Client: The target is an SH3 domain-containing protein from Xanthomonadaceae.

Target sequence: MLATPVYETEVEAAYAGAINRPEPRPIAALRQGETVRVVDDAHGKDYWVCRVRKADGQTGWVPCLSLDFRAR

Starting antibody Fv, each chain numbered sequentially: VH: EVQLQQSGPELVKPGASVKMSCKASGYTISSRTMHWNKQSHGKSLEWIGYIHPLIDDTGYNHKFKGKATLTVDKSSSTAYMDVRTLTSEDSAVYYCGRYRSFRFDYWGQGTTLTVSS VL: DVLMTQTPLSLPVSLGDQASISCRSSQTLSPLIALLLLEWYLQKPGQSPKLLIYKGSDRGSGVPDRFSGSGSGTDFTLKISRVEAEDLGVYYCFQRLGGLGTFGGGTKLEIK

Predicted complex (target, then binder):
Amino acid sequence: MLATPVYETEVEAAYAGAINRPEPRPIAALRQGETVRVVDDAHGKDYWVCRVRKADGQTGWVPCLSLDFRAR
Amino acid sequence: EVQLQQSGPELVKPGASVKMSCKASGYTISSRTMHWNKQSHGKSLEWIGYIHPLIDDTGYNHKFKGKATLTVDKSSSTAYMDVRTLTSEDSAVYYCGRYRSFRFDYWGQGTTLTVSS
Amino acid sequence: DVLMTQTPLSLPVSLGDQASISCRSSQTLSPLIALLLLEWYLQKPGQSPKLLIYKGSDRGSGVPDRFSGSGSGTDFTLKISRVEAEDLGVYYCFQRLGGLGTFGGGTKLEIK
């Protein structure tokens, strides 16, 4: 089952998998259907990344479009 | 405490250029995008563009491409906007704003530009 | 180009009235993303704009609960349940797409 890697920094999440960059190490992963709270975001010309907080309080960055936004 | 302190009013002639500043304190200027907005007298706000100093990225409203240029000097914690080839339609108040977490959370006080022959 | 159309342009009210301001986007983003990227600002006379609502419905720090935001798709609404004198000024919606932003044309809230 594929999981969404979670990165420590905005830039790591923005450019993970980019050609000509070292592959960053994830600090965590999100399972399918795992609920997180979006606590921050950042953007550049070619990316939009969100900082999430997991239930255990850990935070990290993922692509915003990897999240399934829902009405509260 | 975050503050954005903008440079003082400018009175310039048509055809000139002007470079206005926005000094950031209370945070690391490279950690967030800085945006610029224009407000002509009695008119609505217009978004000009952003600069992301960490990745040297900029984005512009197409209306302002070639008209406005955004830069940041990280050592002085100051964002700049250069507006070229001035006309009377460039007369406005210009605001810098820090964008963070889905919102502009801090605005500068505005710089008034008057372009008059 | 994204166009944000606000209505009305001017909204005269009595103190204590309910007020409703509408914003329509020319974007066709998914409804939840479109709302997530929608913000409301108030500019009082002689002041810089200040945040009221972000993420479509979240109030900024210190914003009273008489302010509420809602919407979906391309249609968004700011409501004020009981207008107070300090609420007077010009209201702007704002939406971004791909890092590019657009303000609405503004709605002036003023006393009759």

Consultant: All structures and binding outcomes here come from computation, not measurement.

Client: Heavy His52 hydrogen-bonds to the target's Glu10 and Tyr47, and light Asp58 grazes its Arg72. How do heavy H52Y and light D58E together look for binding?

Consultant: Poor; predicted binding deteriorates. Tyr52 packs against Glu10 and keeps that hydrogen bond but loses the one to Tyr47, while Glu58 makes no lasting contact. Either change could be responsible, and the starting design remains our reference.

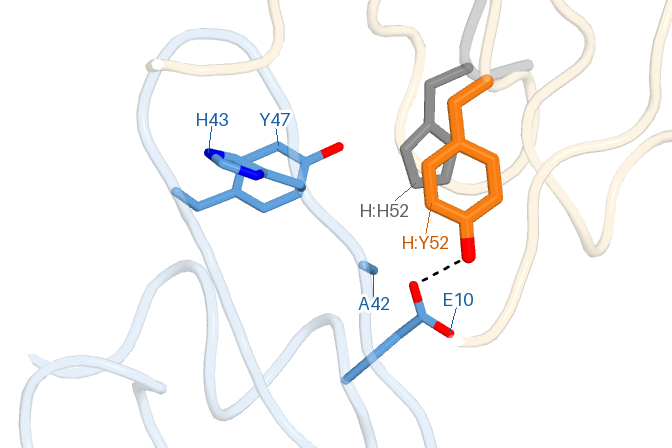
Heavy H52Y near target Glu10, His43 and Tyr47, with the old side chain gray, the new one orange and target residues blue. Only one of the repeated predictions is pictured each time, with dashes for its possible hydrogen bonds; some don't hold up in repeat predictions, and the text doesn't count them.

Client: Heavy Ile55 rests against the target's Tyr47. Describe the change in predicted affinity from heavy I55L.

Consultant: It falls sharply, and no reliable binding arrangement emerges. Leucine is similarly hydrophobic but branches farther from the backbone, so shape probably matters here.

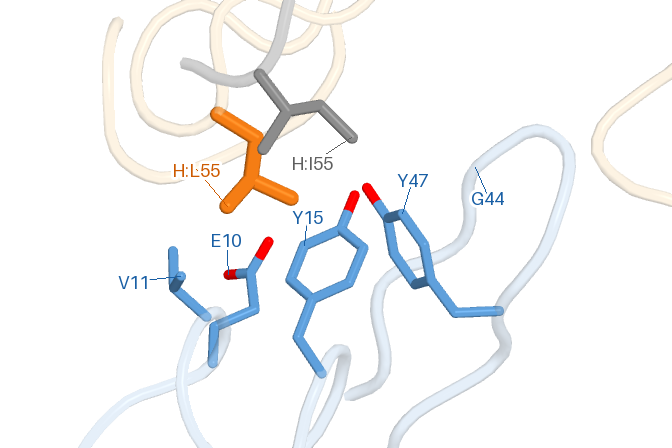
Heavy I55L near target Val11, Tyr15 and Tyr47.

Client: Heavy Thr58 hydrogen-bonds through its backbone to the target's Lys45. Heavy Phe102 packs against target Val38 and Asp41, with a backbone hydrogen bond to Asp41. What do heavy T58E and F102H do to affinity?

Consultant: Reduce it greatly, by prediction, leaving no dependable model of the complex. A smaller, more polar ring might pack poorly beside Val38, but the two changes can't be separated.

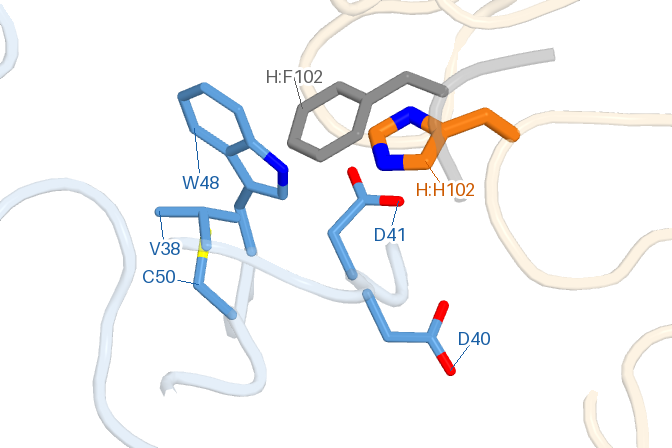
Heavy F102H near target Val38, Asp41 and Trp48.

Client: Does heavy F102I, at that same Val38 and Asp41 contact, favour binding or disfavour it?

Consultant: It is predicted to disfavour it strongly, with the antibody's placement uncertain. Isoleucine preserves hydrophobicity, so the missing feature may be the broad, flat ring.

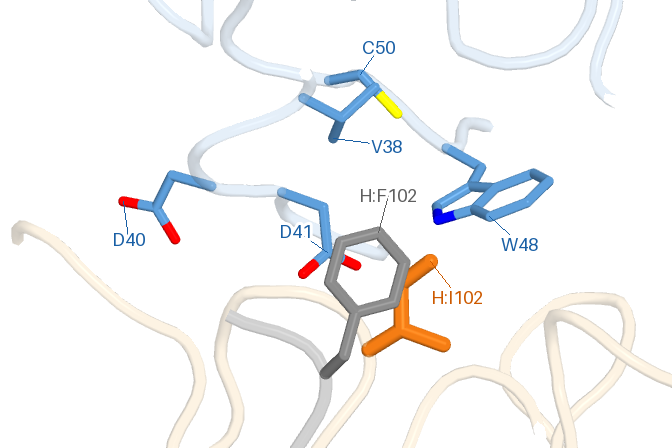
Heavy F102I near target Val38, Asp41 and Trp48.

Client: Would heavy H52Y alone, replacing the histidine that links target Glu10 and Tyr47, help or hurt the interaction?

Consultant: Hurt, the predictions say. Tyr52 again holds Glu10 but not Tyr47. Light Arg96 and Gly99 gain hydrogen bonds to target His43, while heavy Tyr50, Leu54 and Asp57 lose packing. Histidine's compact ring, with two nitrogens, seems better suited to bridging both partners.

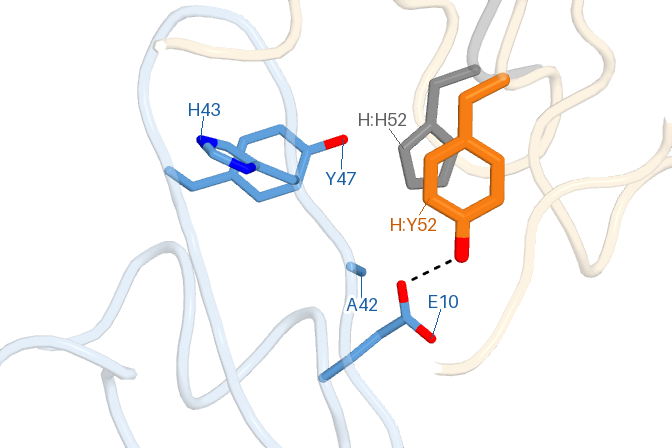
Heavy H52Y near target Glu10, Ala42 and Tyr47.

Client: Light Leu36, in CDR-L1, lies against the target's Trp48 and Phe69. How does light L36W look for binding?

Consultant: Promising: predicted binding improves, and this design becomes the reference. Trp36 gives up Trp48 but covers target Val38, Phe69 and Arg72, and hydrogen-bonds to the Arg70 backbone. The indole probably helps by combining a wide nonpolar face with a hydrogen-bond donor.

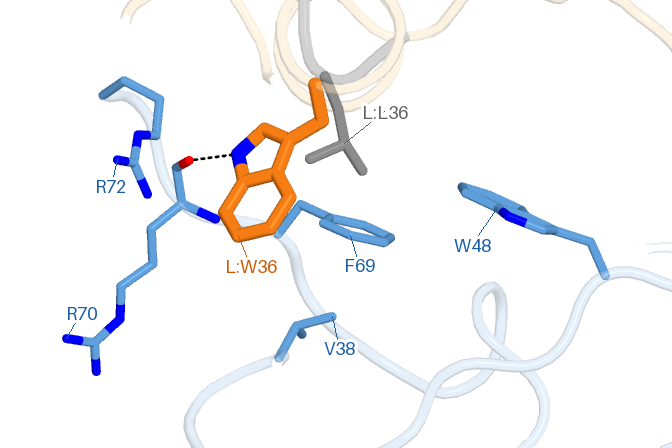
Light L36W near target Val38, Trp48, Phe69, Arg70 and Arg72.

Client: With light Trp36 in place, heavy Phe102 still meets target Val38 and Asp41. Describe the change in predicted affinity from heavy F102I now.

Consultant: It drops steeply, again without a credible complex. The tryptophan apparently can't compensate for losing this ring.

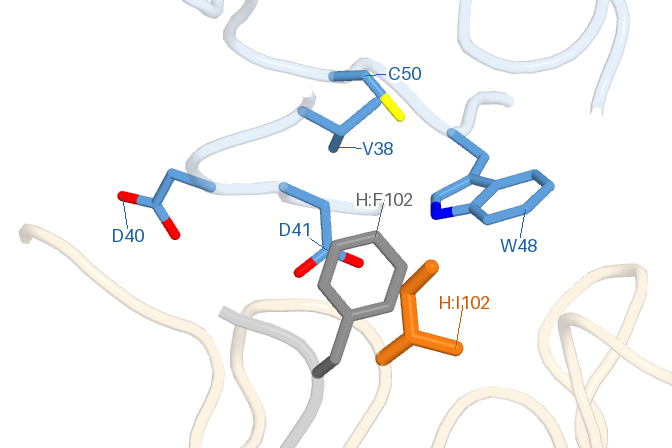
Heavy F102I near target Val38, Asp40 and Asp41.

Client: What does light W36Q do to affinity, given the tryptophan's contacts with target Val38, Phe69, Arg70 and Arg72?

Consultant: Lowers it, as modelled. Gln36 finds no stable partner, the antibody shifts, and heavy Tyr50 and His52 lose hydrogen bonds to target Lys45 and Tyr47. Glutamine can donate a hydrogen bond, but that seems insufficient without a hydrophobic surface.

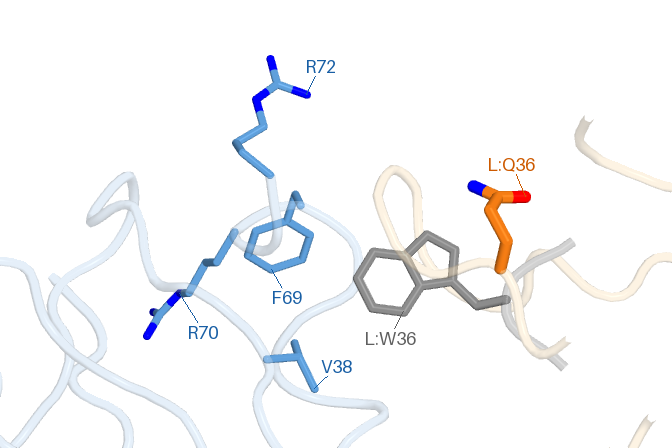
Light W36Q near target Val38, Phe69, Arg70 and Arg72.

Client: Light Leu35 has no consistent contact with the target. Does light L35F favour binding or disfavour it?

Consultant: The prediction disfavours it heavily. Phe35 reaches target Val38 and light Lys55 bonds to that residue's backbone, but light Leu32 leaves target Arg70 and Ala71, and heavy Tyr50 leaves Gly44. The extra bulk may displace more useful contacts.

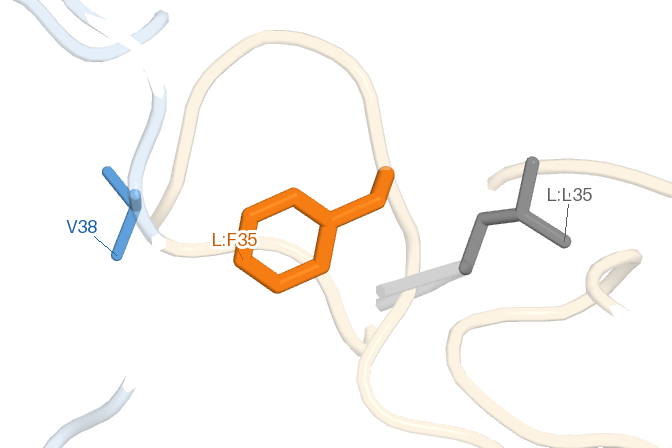
Light L35F near target Val38, with the old binder overlaid on the new pose.

Client: Heavy Ile55 touches target Tyr47, and light Trp36 spans Val38, Phe69, Arg70 and Arg72. Would heavy I55L with light W36F help or hurt?

Consultant: Hurt considerably, by prediction, with no trustworthy binding arrangement. I55L did that alone in the starting design, so it may be enough to explain this result.

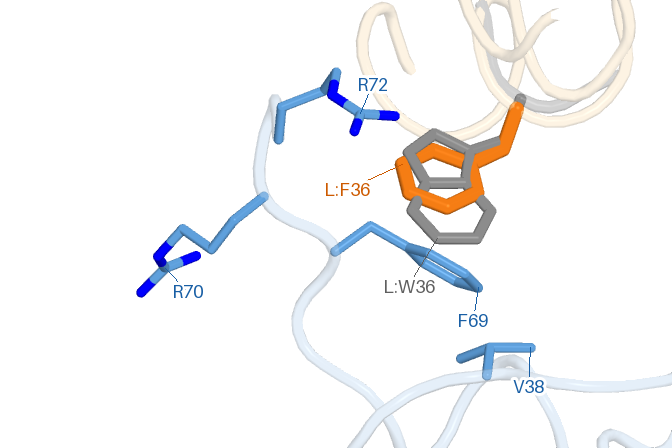
Light W36F near target Val38, Phe69, Arg70 and Arg72.

Client: Heavy Ser101, in CDR-H3, nestles against the target's Asp40 and hydrogen-bonds to it. How does heavy S101R look?

Consultant: Poor; computed binding weakens. Arg101 stays against Asp40, bonding to it through its own backbone, and also bonds to the target's Val39 backbone, but forms no salt bridge. The light chain's contacts with target Arg72, including a salt bridge from Asp58, disappear. A small hydroxyl seems to fit better than a long, charged side chain.

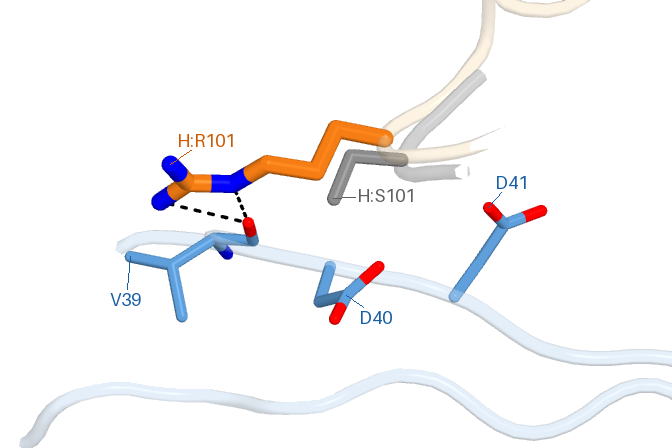
Heavy S101R near target Val39, Asp40 and Asp41.

Client: Heavy Thr33 only brushes target His43, while light Trp36 has its contacts from Val38 to Arg72. Describe the change in predicted affinity from heavy T33H with light W36F.

Consultant: Predicted affinity falls. His33 packs against target Ala42 and hydrogen-bonds to Tyr47, which heavy His52 releases. Phe36 keeps Val38 and Phe69 but loses Arg72 and, lacking a ring donor, the Arg70 bond. Either disturbance could account for the decline.

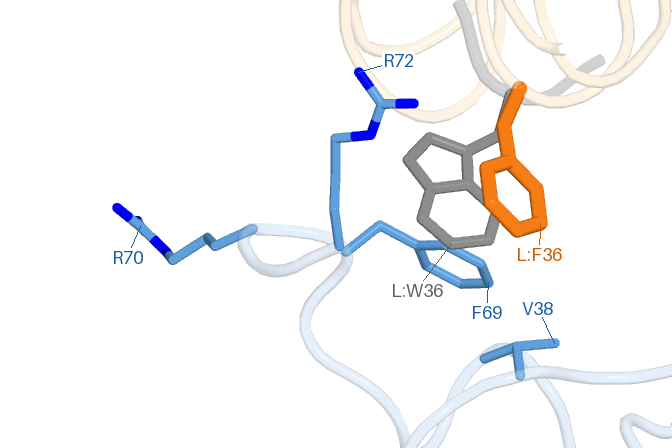
Light W36F near target Val38, Phe69, Arg70 and Arg72.

Client: What does heavy H52Y do to affinity in the Trp36 reference, where the histidine still bridges target Glu10 and Tyr47?

Consultant: Cuts predicted affinity substantially. Tyr52 bonds to Glu10 and packs against target Ala42. Heavy Asp57 takes over bonding to Tyr47 but abandons target Lys45, suggesting that the larger ring unsettles CDR-H2.

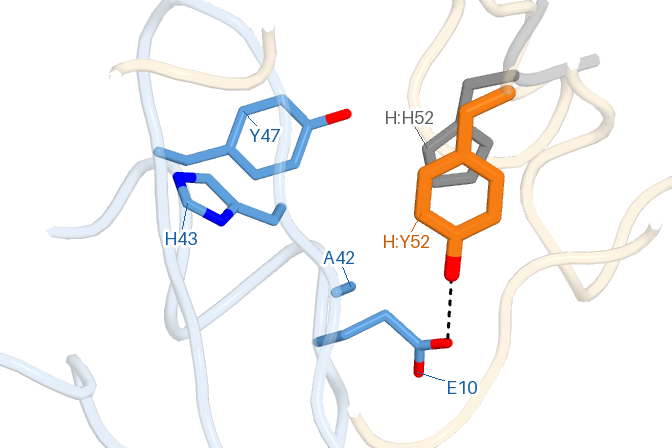
Heavy H52Y near target Glu10, Ala42 and Tyr47.

Client: Does heavy F102L, replacing the ring against target Val38 and Asp41, favour binding or disfavour it?

Consultant: Disfavours it markedly in the modelling, and no convincing complex results. Leucine fares like isoleucine, which suggests that aliphatic side chains can't fill this space as phenylalanine does.

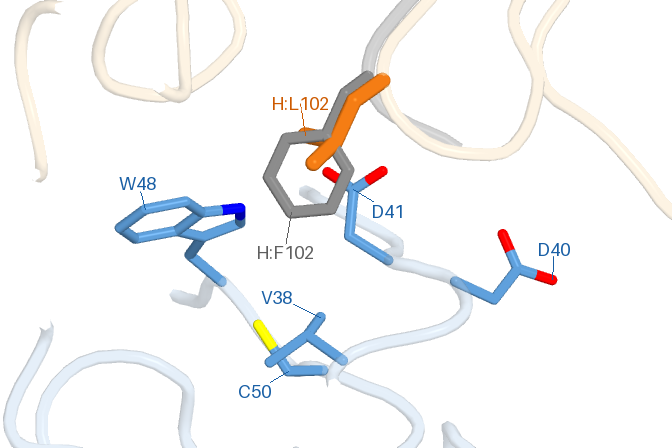
Heavy F102L near target Val38, Asp41 and Trp48.

Client: Light Arg96 forms a salt bridge with target Asp41 and packs against His43. Would light R96H help or hurt alongside heavy F102K, at the Val38 and Asp41 contact?

Consultant: Hurt badly, by prediction; the binding position is unresolved. Lysine lacks the ring, and histidine is shorter than arginine and mostly uncharged. Both Asp41 partners change together, so Arg96's own importance remains unclear.

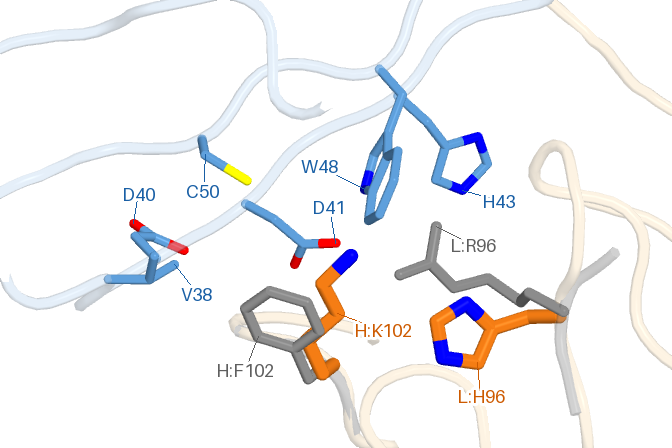
Heavy F102K and light R96H near target Val38, Asp41 and His43, with the variant overlaid on the earlier design's pose.

Client: In the reference, heavy Tyr50 packs against target Gly44 and bonds to the Lys45 backbone, while heavy Thr58 only skims Lys45. How do heavy Y50W and T58D look?

Consultant: Promising: predicted binding improves, and both carry into the new reference. Trp50 lies across target His43, Gly44 and Lys45, and Asp58's backbone hydrogen-bonds to Lys45, although light Trp36 leaves Arg72. Broader packing and negative charge near the lysine could each help, but neither is isolated.

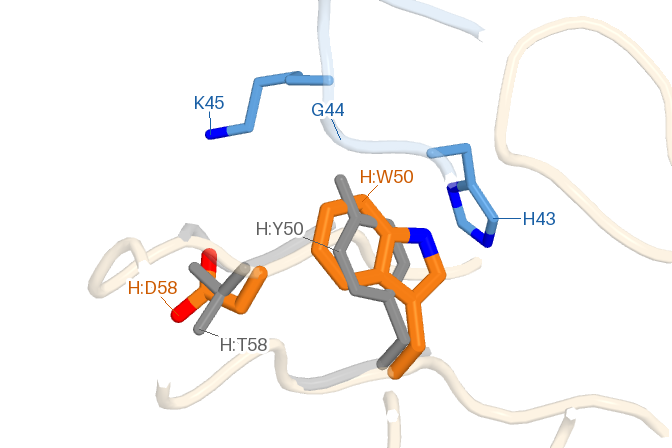
Heavy Y50W and T58D near target His43, Gly44 and Lys45.

Client: Heavy His52 bonds to target Glu10 and Tyr47, and heavy Asp58 to Lys45. Describe the change in predicted affinity from heavy H52T with D58Y.

Consultant: It falls a long way. Thr52 merely grazes target His43, Tyr58 scarcely reaches Lys45, and heavy Asp57 loses its salt bridge to that lysine. Losing either set of polar contacts could be responsible.

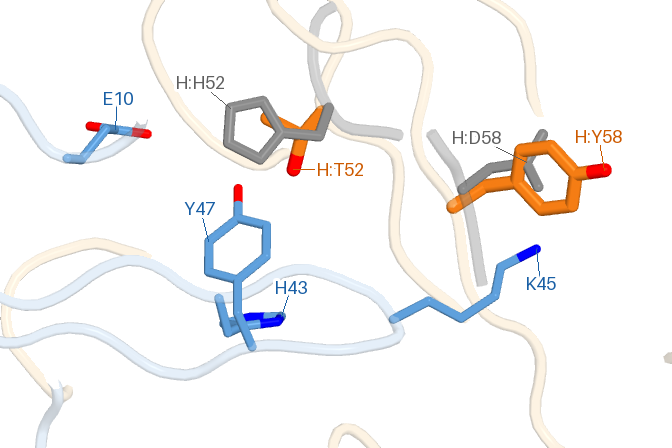
Heavy H52T and D58Y near target Glu10, His43, Lys45 and Tyr47.

Client: Which design is best overall?

Consultant: The one carrying light L36W with heavy Y50W and T58D. Its predicted binding is far better than the start's, with moderate confidence in the modelled interface.

Its sequence: VH: EVQLQQSGPELVKPGASVKMSCKASGYTISSRTMHWNKQSHGKSLEWIGWIHPLIDDDGYNHKFKGKATLTVDKSSSTAYMDVRTLTSEDSAVYYCGRYRSFRFDYWGQGTTLTVSS VL: DVLMTQTPLSLPVSLGDQASISCRSSQTLSPLIALWLLEWYLQKPGQSPKLLIYKGSDRGSGVPDRFSGSGSGTDFTLKISRVEAEDLGVYYCFQRLGGLGTFGGGTKLEIK

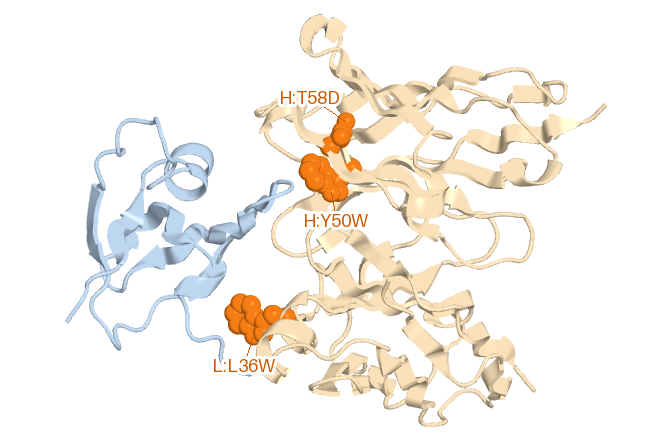
The final complex, with the target pale blue, the binder pale orange and side chains differing from the start as orange spheres.

Client: What does this target want from a binder?

Consultant: The predictions favour large aromatic side chains in specific places: phenylalanine at heavy 102 against target Val38 and Asp41, and tryptophan at light 36 against Val38, Phe69 and the Arg70 backbone. Heavy Trp50 with Asp58, supported only as a pair, suits the His43 to Lys45 stretch alongside heavy Asp57.

They also favour histidine at heavy 52 bridging target Glu10 and Tyr47, isoleucine at heavy 55 against Tyr47, and a small serine at heavy 101 beside Asp40. The best model retains salt bridges from heavy Arg32 to Asp40 and light Arg96 to Asp41, with light Leu32, Ile33 and Leu37 covering the Trp48 and Phe69 patch, though none of those five was changed alone.

They argue against aliphatic replacements at heavy 102, leucine at heavy 55, glutamine at light 36, and the bulkier choices of tyrosine at heavy 52, arginine at heavy 101 and phenylalanine at light 35.